Client: An exposed isoleucine sits on a strand of this target, beside two glycines. The protein is a Rho termination factor-like N-terminal domain-containing protein from Harrisonburgvirus, and I have a 64-residue minibinder for that site.

Target: MSRSIFLVLTSAIAIDGGICRANSLVEVSEREAENLLARGKARLATAEDGAPVAESDDEDTTDLSKLNKAQLLDLAEKLSIEGAAGMNKAELVEAIEAKHSEAK

Starting binder: SNFYERPMERIIKIIIRIALKNIKFSKEDERKLKEILRILEKGEPADPESLMGLLIEIIKKALN

Predicted starting complex, target first:
Amino acid sequence: MSRSIFLVLTSAIAIDGGICRANSLVEVSEREAENLLARGKARLATAEDGAPVAESDDEDTTDLSKLNKAQLLDLAEKLSIEGAAGMNKAELVEAIEAKHSEAK
Amino acid sequence: SNFYERPMERIIKIIIRIALKNIKFSKEDERKLKEILRILEKGEPADPESLMGLLIEIIKKALN
Repeated sequence: MSRSIFLVLTSAIAIDGGICRANSLVEVSEREAENLLARGKARLATAEDGAPVAESDDEDTTDLSKLNKAQLLDLAEKLSIEGAAGMNKAELVEAIEAKHSEAK
Repeated sequence: SNFYERPMERIIKIIIRIALKNIKFSKEDERKLKEILRILEKGEPADPESLMGLLIEIIKKALN
């Protein structure tokens, strides 16, 4: 099972022997998405375009210890953790994990 | 759009019109060619490189 990226096409494109029109929402492989984005033939889809909003599809839900401090600070701010700017990496990971276990 | 895309679109339209007149296609492939032609005739944004590739594959299949 390959990973999928949702795009909105900006041009009509042949995909898998078929034609996909401009302004279509399409799901393509990561490699194909990279190619289309680089050539300017598509843009990343948003929830307003009908792409799934996937909190759990996010790669930042994996191992928090792999994230650097700046990434942890960004996540802490989104979780409304006060005093995050004064925390070291270990404190940030611990606070983020505590916030996750509190959320339902 | 890139400077060469409009001339390529024109070439694609010409090839499709000639192909539809002179080659017998399956119903599905004929529909695809007509759809490409309609897209280009209406001036909708298109990627002529990918559409040319599909056109070539359809013609190769029909001539095989």

How do they meet?

Consultant: All the structures and binding effects here are computed, with nothing measured. That isoleucine, target Ile19, meets binder Glu35 and Ile36 on helix 2 and Leu54 on helix 3. In the loop between those helices, Pro45 and Asp47 make backbone hydrogen bonds with target Ala12. Binder Glu5, Glu44 and Asp47 form salt bridges with target Lys41, Arg21 and Arg39, respectively. Each step is compared with the parent sequence, the best design so far.

Client: Does S50D+L51F+E57K give better affinity than the parent sequence?

Consultant: No, predicted affinity is poorer. On binder helix 3, Ser50 hydrogen-bonds to the backbone of target Ala14, Leu51 grazes the same stretch, and Glu57 has no steady contact. The variant cannot be placed reliably. Added charge or bulk may fit badly so near the target backbone.

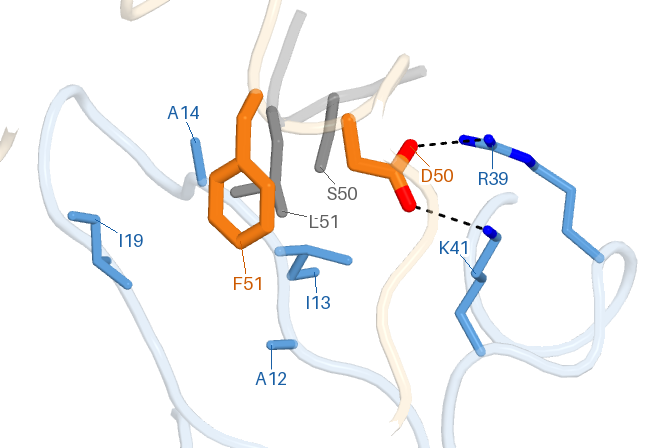
S50D+L51F near target Ala12, Ile13 and Ala14, with old side chains gray, new ones orange and target residues blue. The close-ups each come from a single predicted structure, whose polar contacts are dashed; only those that persist from model to model count as bonds in the text.

Client: Would E9A+L33A+S50T bind less well?

Consultant: Yes, far less well in the prediction, with no dependable pose. Only binder Ser50 contacts the target beforehand, but threonine keeps its hydroxyl. The alanines could instead weaken the binder's fold; this step cannot separate the causes.

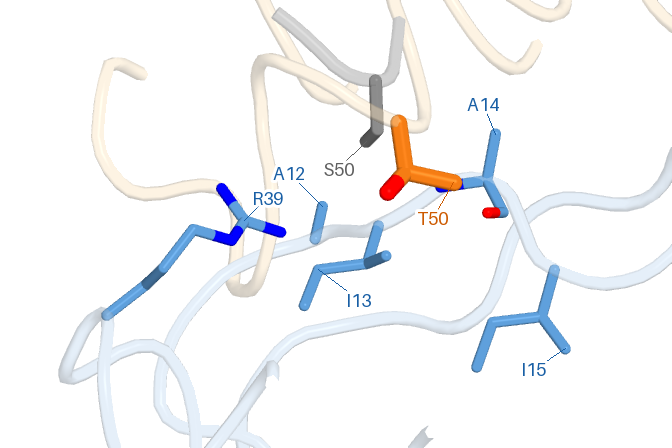
S50T overlaid on the parent pose, near target Ile13, Ala14 and Arg39.

Client: Would E35Q+I39L+E44P tighten or loosen the grip?

Consultant: Loosen it greatly, as modelled. In the parent, binder Glu35 rests on target Ile19, binder Ile39 lies against target Ala12 and Arg21, and binder Glu44 pairs with that arginine. The variant's placement is uncertain. Proline removes the pairing charge and may distort the loop.

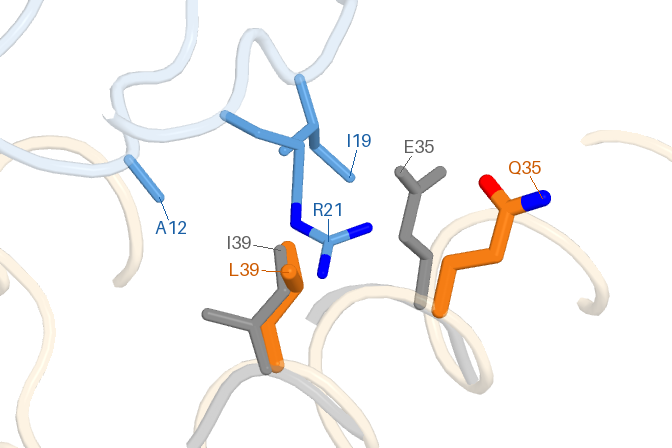
E35Q+I39L overlaid on the parent pose, near target Ala12, Ile19 and Arg21.

Client: Imagine changing only E35V+L54G. How would affinity compare?

Consultant: It is predicted to be lower. Both binder positions leave target Ile19 as the pose shifts: Val35 now meets target Ile5, Glu30 and Glu34, while Gly54 just brushes target Leu44. The salt bridge to target Lys41 also goes. Removing leucine's side chain plausibly removes an anchor.

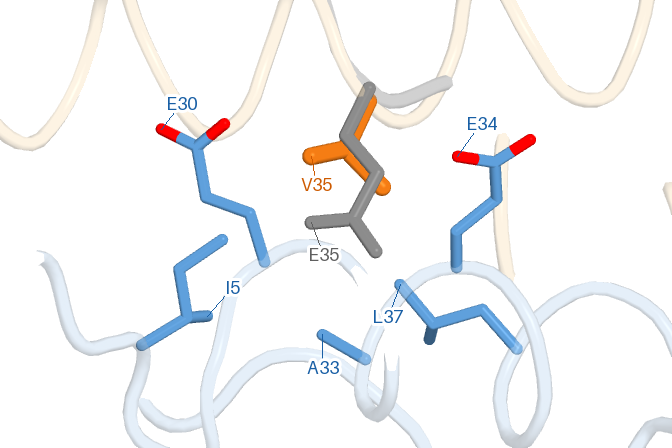
E35V near target Ile5, Glu30 and Glu34, with the old binder overlaid on the new pose.

Client: Does I39F+L51F+L54Q improve affinity?

Consultant: No, computed affinity is poorer, and no clear pose emerges. Binder Leu54 covers target Ala14, Gly17 and Ile19, a largely nonpolar patch that glutamine probably suits less. The two phenylalanines may also crowd the area around target Ala12.

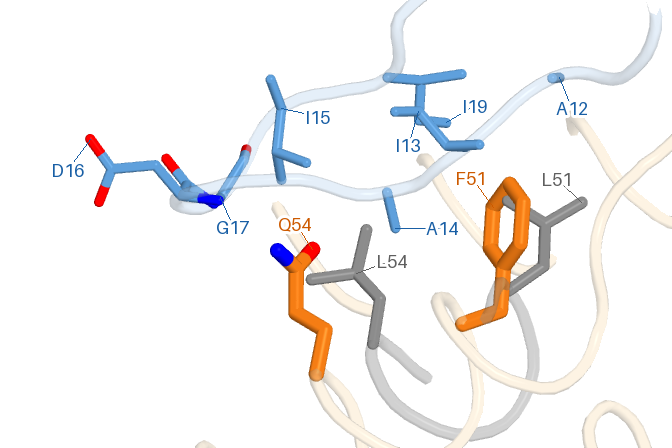
L54Q+L51F near target Ala14, Gly17 and Ile19.

Client: Would E5H+L54N bind less well than the parent sequence?

Consultant: Yes, it is expected to bind far less well. Histidine gives up the negative charge on binder helix 1 that pairs with target Lys41, and asparagine replaces the leucine over target Ile19 with a polar group. Either could matter, but the new contacts are unresolved.

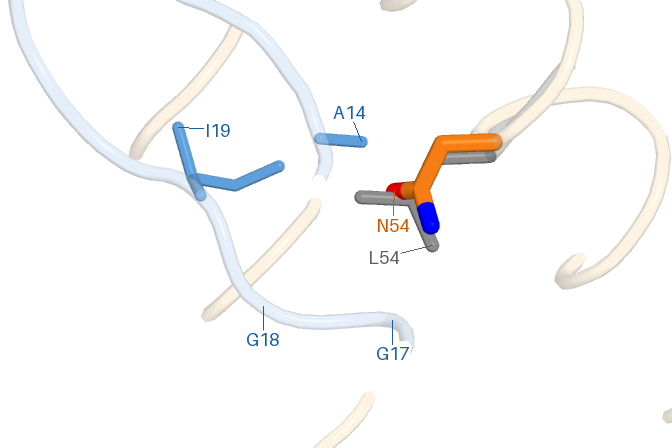
L54N near target Ala14, Gly17, Gly18 and Ile19.

Client: What would I39L+P45F+S50A do to the grip?

Consultant: The model has it loosening sharply, without a trustworthy pose. Binder Pro45 sits against target Ser11 and bonds through its backbone to target Ala12, so its rigid ring may help shape the loop. Alanine loses the hydroxyl that reaches target Ala14, and leucine reshapes the side chain beside target Arg21.

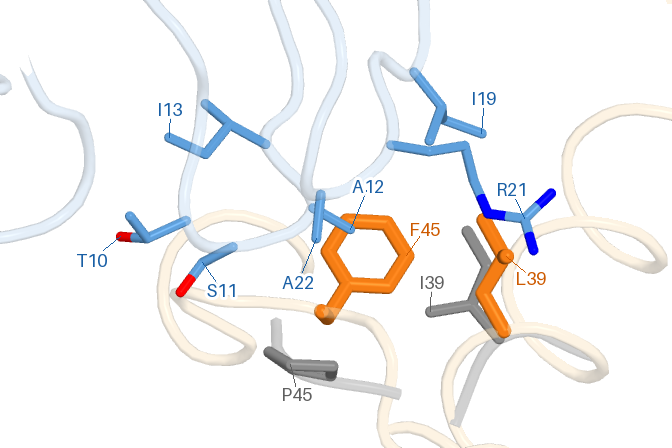
P45F+I39L overlaid on the parent pose, near target Ser11, Ala12 and Arg21.

Client: How would affinity compare with K32M+I36N+S50R?

Consultant: Much lower, by prediction. Binder Lys32 and Ser50 hydrogen-bond to the target backbone at Gly17 and Ala14, and binder Ile36 touches target Ile19. The variant has no settled placement. Methionine cannot replace lysine's bond, asparagine sacrifices nonpolar surface, and arginine may be too large.

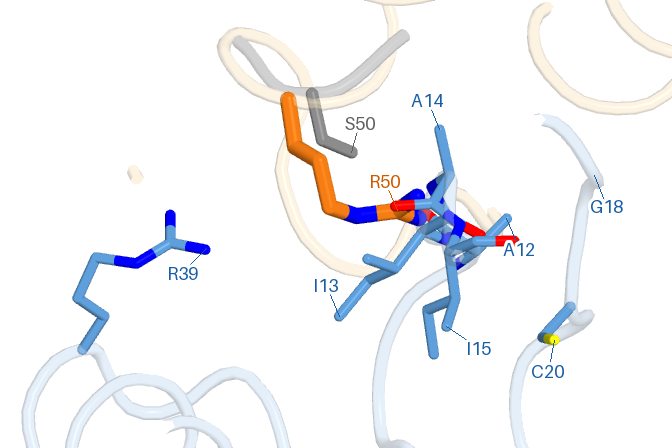
S50R overlaid on the parent pose, near target Ala14, Gly18 and Arg39.

Client: Does E5W+I39Y+A46Y give better affinity?

Consultant: No, modelled affinity is poorer, and the pose is uncertain. The binder loses its acidic partner for target Lys41. Tyrosines may also be too bulky in place of binder Ile39, against target Ala12 and Arg21, and binder Ala46, which only skims the target from the loop.

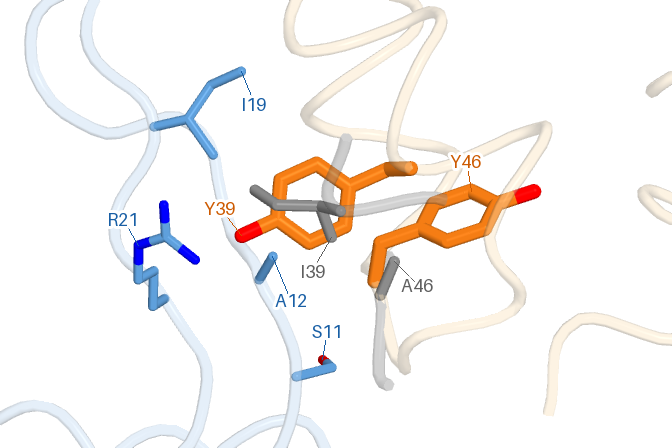
I39Y+A46Y near target Ser11, Ala12, Ile19 and Arg21.

Client: Would S50T+L54F bind less well?

Consultant: No, it is predicted to bind better, and becomes the parent sequence. Binder Thr50 keeps the hydrogen bond to target Ala14. Binder Phe54 retains leucine's contacts and adds target Gly18, while binder Glu49 now leans on target Arg39. Glycines leave room for a flat ring, though neither mutation is isolated here. Threonine is evidently tolerated, which points toward the alanines in the earlier S50T variant.

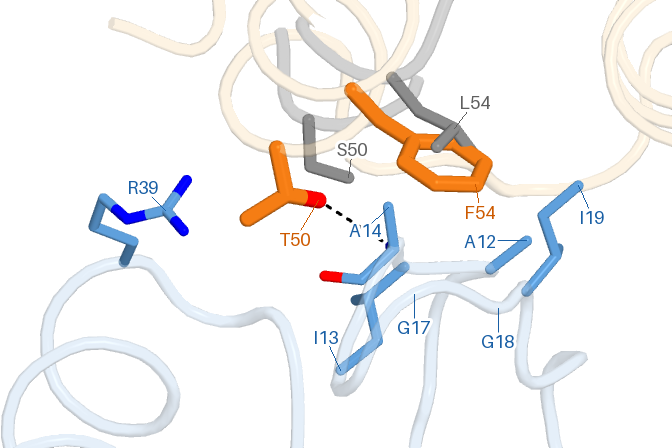
L54F+S50T near target Ala14, Gly17, Gly18 and Ile19.

Client: Would E35L+E44Q+A46T tighten or loosen that grip?

Consultant: Loosen it markedly, the prediction says, leaving no reliable pose. Glutamine cannot keep binder Glu44's salt bridge to target Arg21. Leucine removes another acid nearby, over target Ile19, and threonine enlarges a marginal loop contact. Lost charge pairing is a plausible cause.

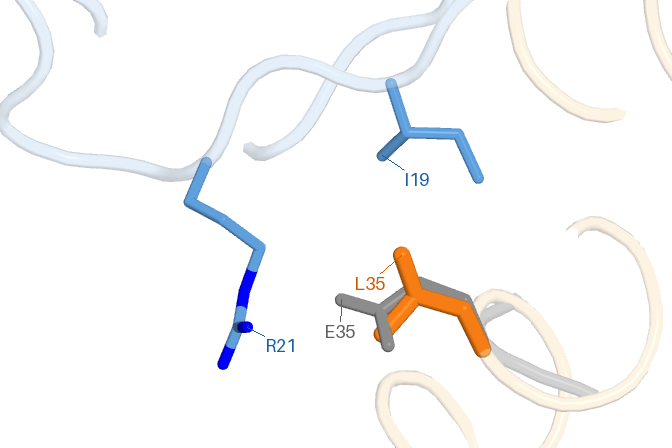
E35L overlaid on the parent pose, near target Ile19 and Arg21.

Client: Suppose the only difference is R17K+T50D+F54L. How does affinity compare?

Consultant: It is computed to be far lower, with placement unresolved. Binder Arg17 on helix 1 has no steady contact, and leucine already fits position 54 in the starting design. Suspicion falls on binder Asp50, which cannot donate threonine's hydrogen bond to the backbone of target Ala14.

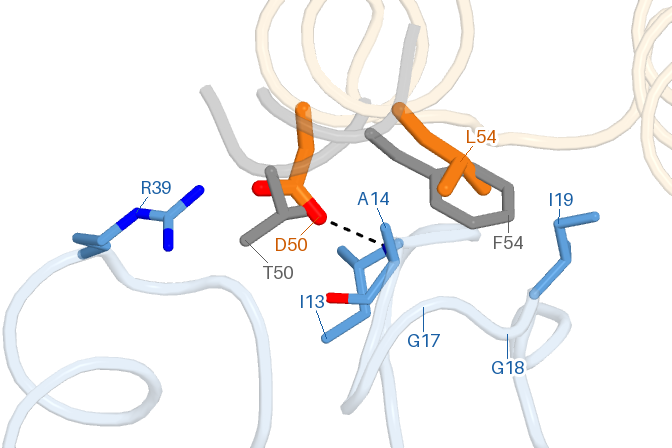
F54L+T50D near target Ala14, Gly18, Ile19 and Arg39.

Client: Does A46L+D47K+E49K improve affinity?

Consultant: No, predicted affinity is much poorer. Binder Asp47 and Glu49 both form salt bridges with target Arg39, and Asp47 also touches target Ile13 and Lys41. No convincing pose remains. The lysines probably repel this basic patch, while the effect of leucine at binder position 46 is unclear.

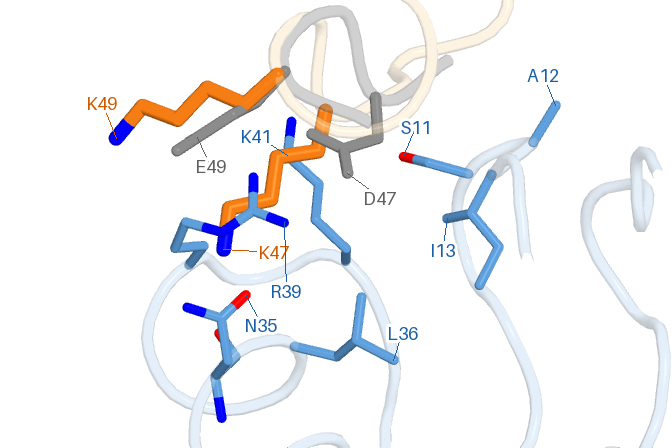
D47K+E49K overlaid on the parent pose, near target Ile13, Arg39 and Lys41.

Client: Would P7I+E49V+F54L bind less well?

Consultant: No, it is modelled to bind better, and all three mutations carry forward. Binder Val49 stays against target Arg39 without the salt bridge, binder Leu54 gives up target Gly18, and position 7 on helix 1 has no steady contact either way. The contacts do not explain the gain, but neither that bridge nor the aromatic ring appears essential.

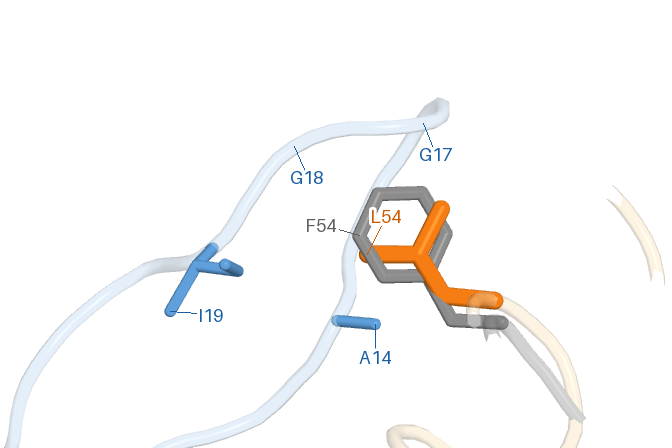
F54L near target Ala14, Gly17, Gly18 and Ile19.

Client: Would I11Q+K13R+E57S tighten or loosen the grip?

Consultant: Likely neither: predicted binding is about the same, so the parent sequence stays. These positions on binder helices 1 and 3 make no lasting target contact before or after.

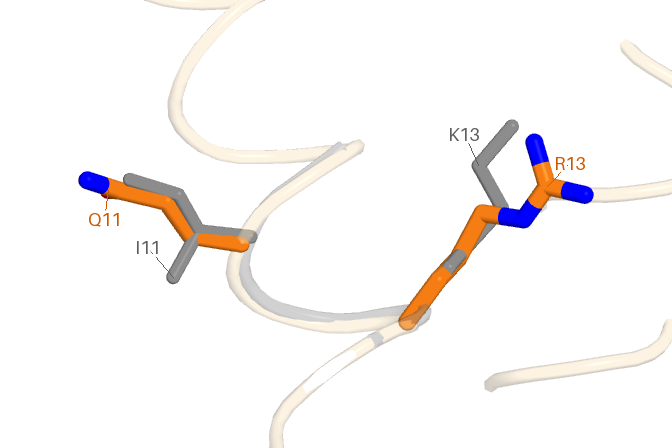
I11Q+K13R, with no target residue close enough to draw.

Client: Imagine D47E+L54S instead. How would affinity compare?

Consultant: It is expected to be far lower, and the pose becomes doubtful. Glutamate keeps binder Asp47's charge, but its extra length may upset the fit among target Ile13, Arg39 and Lys41. Serine gives up leucine's nonpolar cover of target Ala14 and Ile19, which could explain the loss by itself.

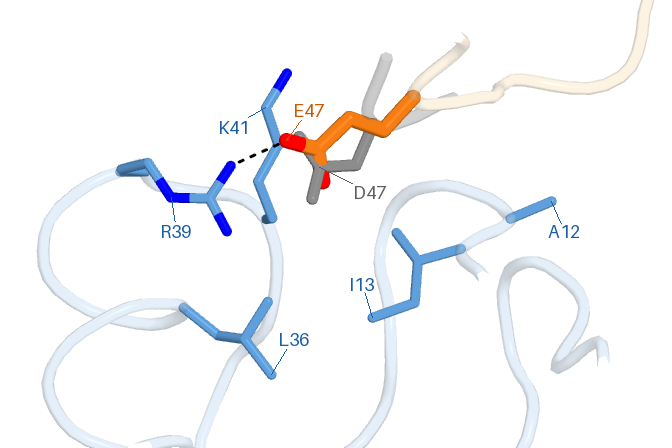
D47E near target Ala12, Ile13, Arg39 and Lys41.

Client: Does R38S+K42N+E57S give better affinity?

Consultant: Yes, predicted affinity is better, and these mutations are kept. Binder positions 38 and 42 on helix 2 and 57 on helix 3 have no steady target contact in either version, so contacts offer no explanation. Shedding positive charge near target Arg21 might help, but that is conjecture.

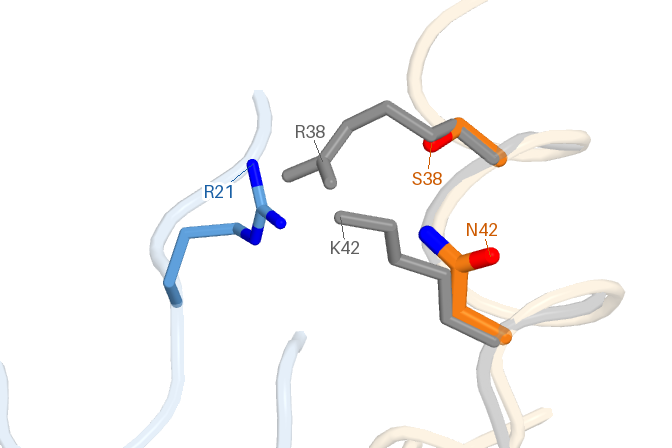
R38S+K42N with target Arg21.

Client: Which design is best overall?

Consultant: The one carrying P7I+R38S+K42N+E49V+S50T+E57S: SNFYERIMERIIKIIIRIALKNIKFSKEDERKLKEILSILENGEPADPVTLMGLLISIIKKALN

It is predicted to bind far better than the start, with a confidently modelled interface. The original contacts persist. In addition, binder Glu35 forms a salt bridge with target Arg21, binder Val49 meets target Arg39, and binder Leu51 settles against target Ala14.

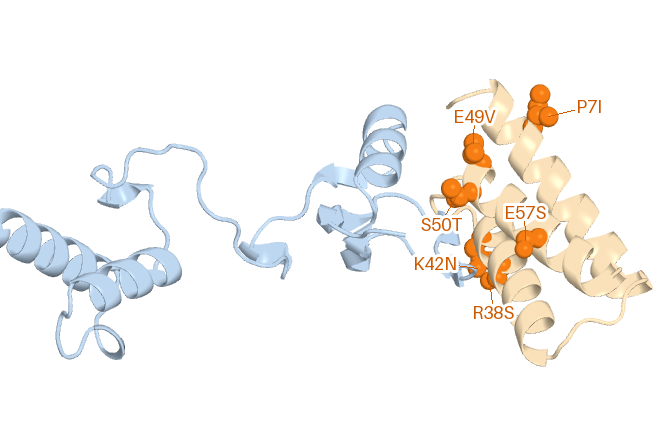
The whole final complex, with the target pale blue, the binder pale orange and side chains that differ from the start as orange spheres.

Client: So what does this target want from a binder?

Consultant: The predictions favor nonpolar cover over target Ala14, Gly17 and Ile19, with leucine or phenylalanine at binder position 54 and isoleucine at 36. They favor a small hydroxyl side chain, threonine or serine, at binder position 50. Binder Pro45 and Asp47 hold the backbone of target Ala12, with binder Ile39 alongside, and binder Lys32 reaches target Gly17. Acids at binder positions 5, 35, 44 and 47 complement target Lys41, Arg21 and Arg39, while valine serves at binder position 49.

They disfavor variants with glycine or polar residues at binder position 54, charge at 50, aromatics at 39 or 51, or lysines facing target Arg39. Since the mutations all come in groups, these preferences for single positions remain inferences.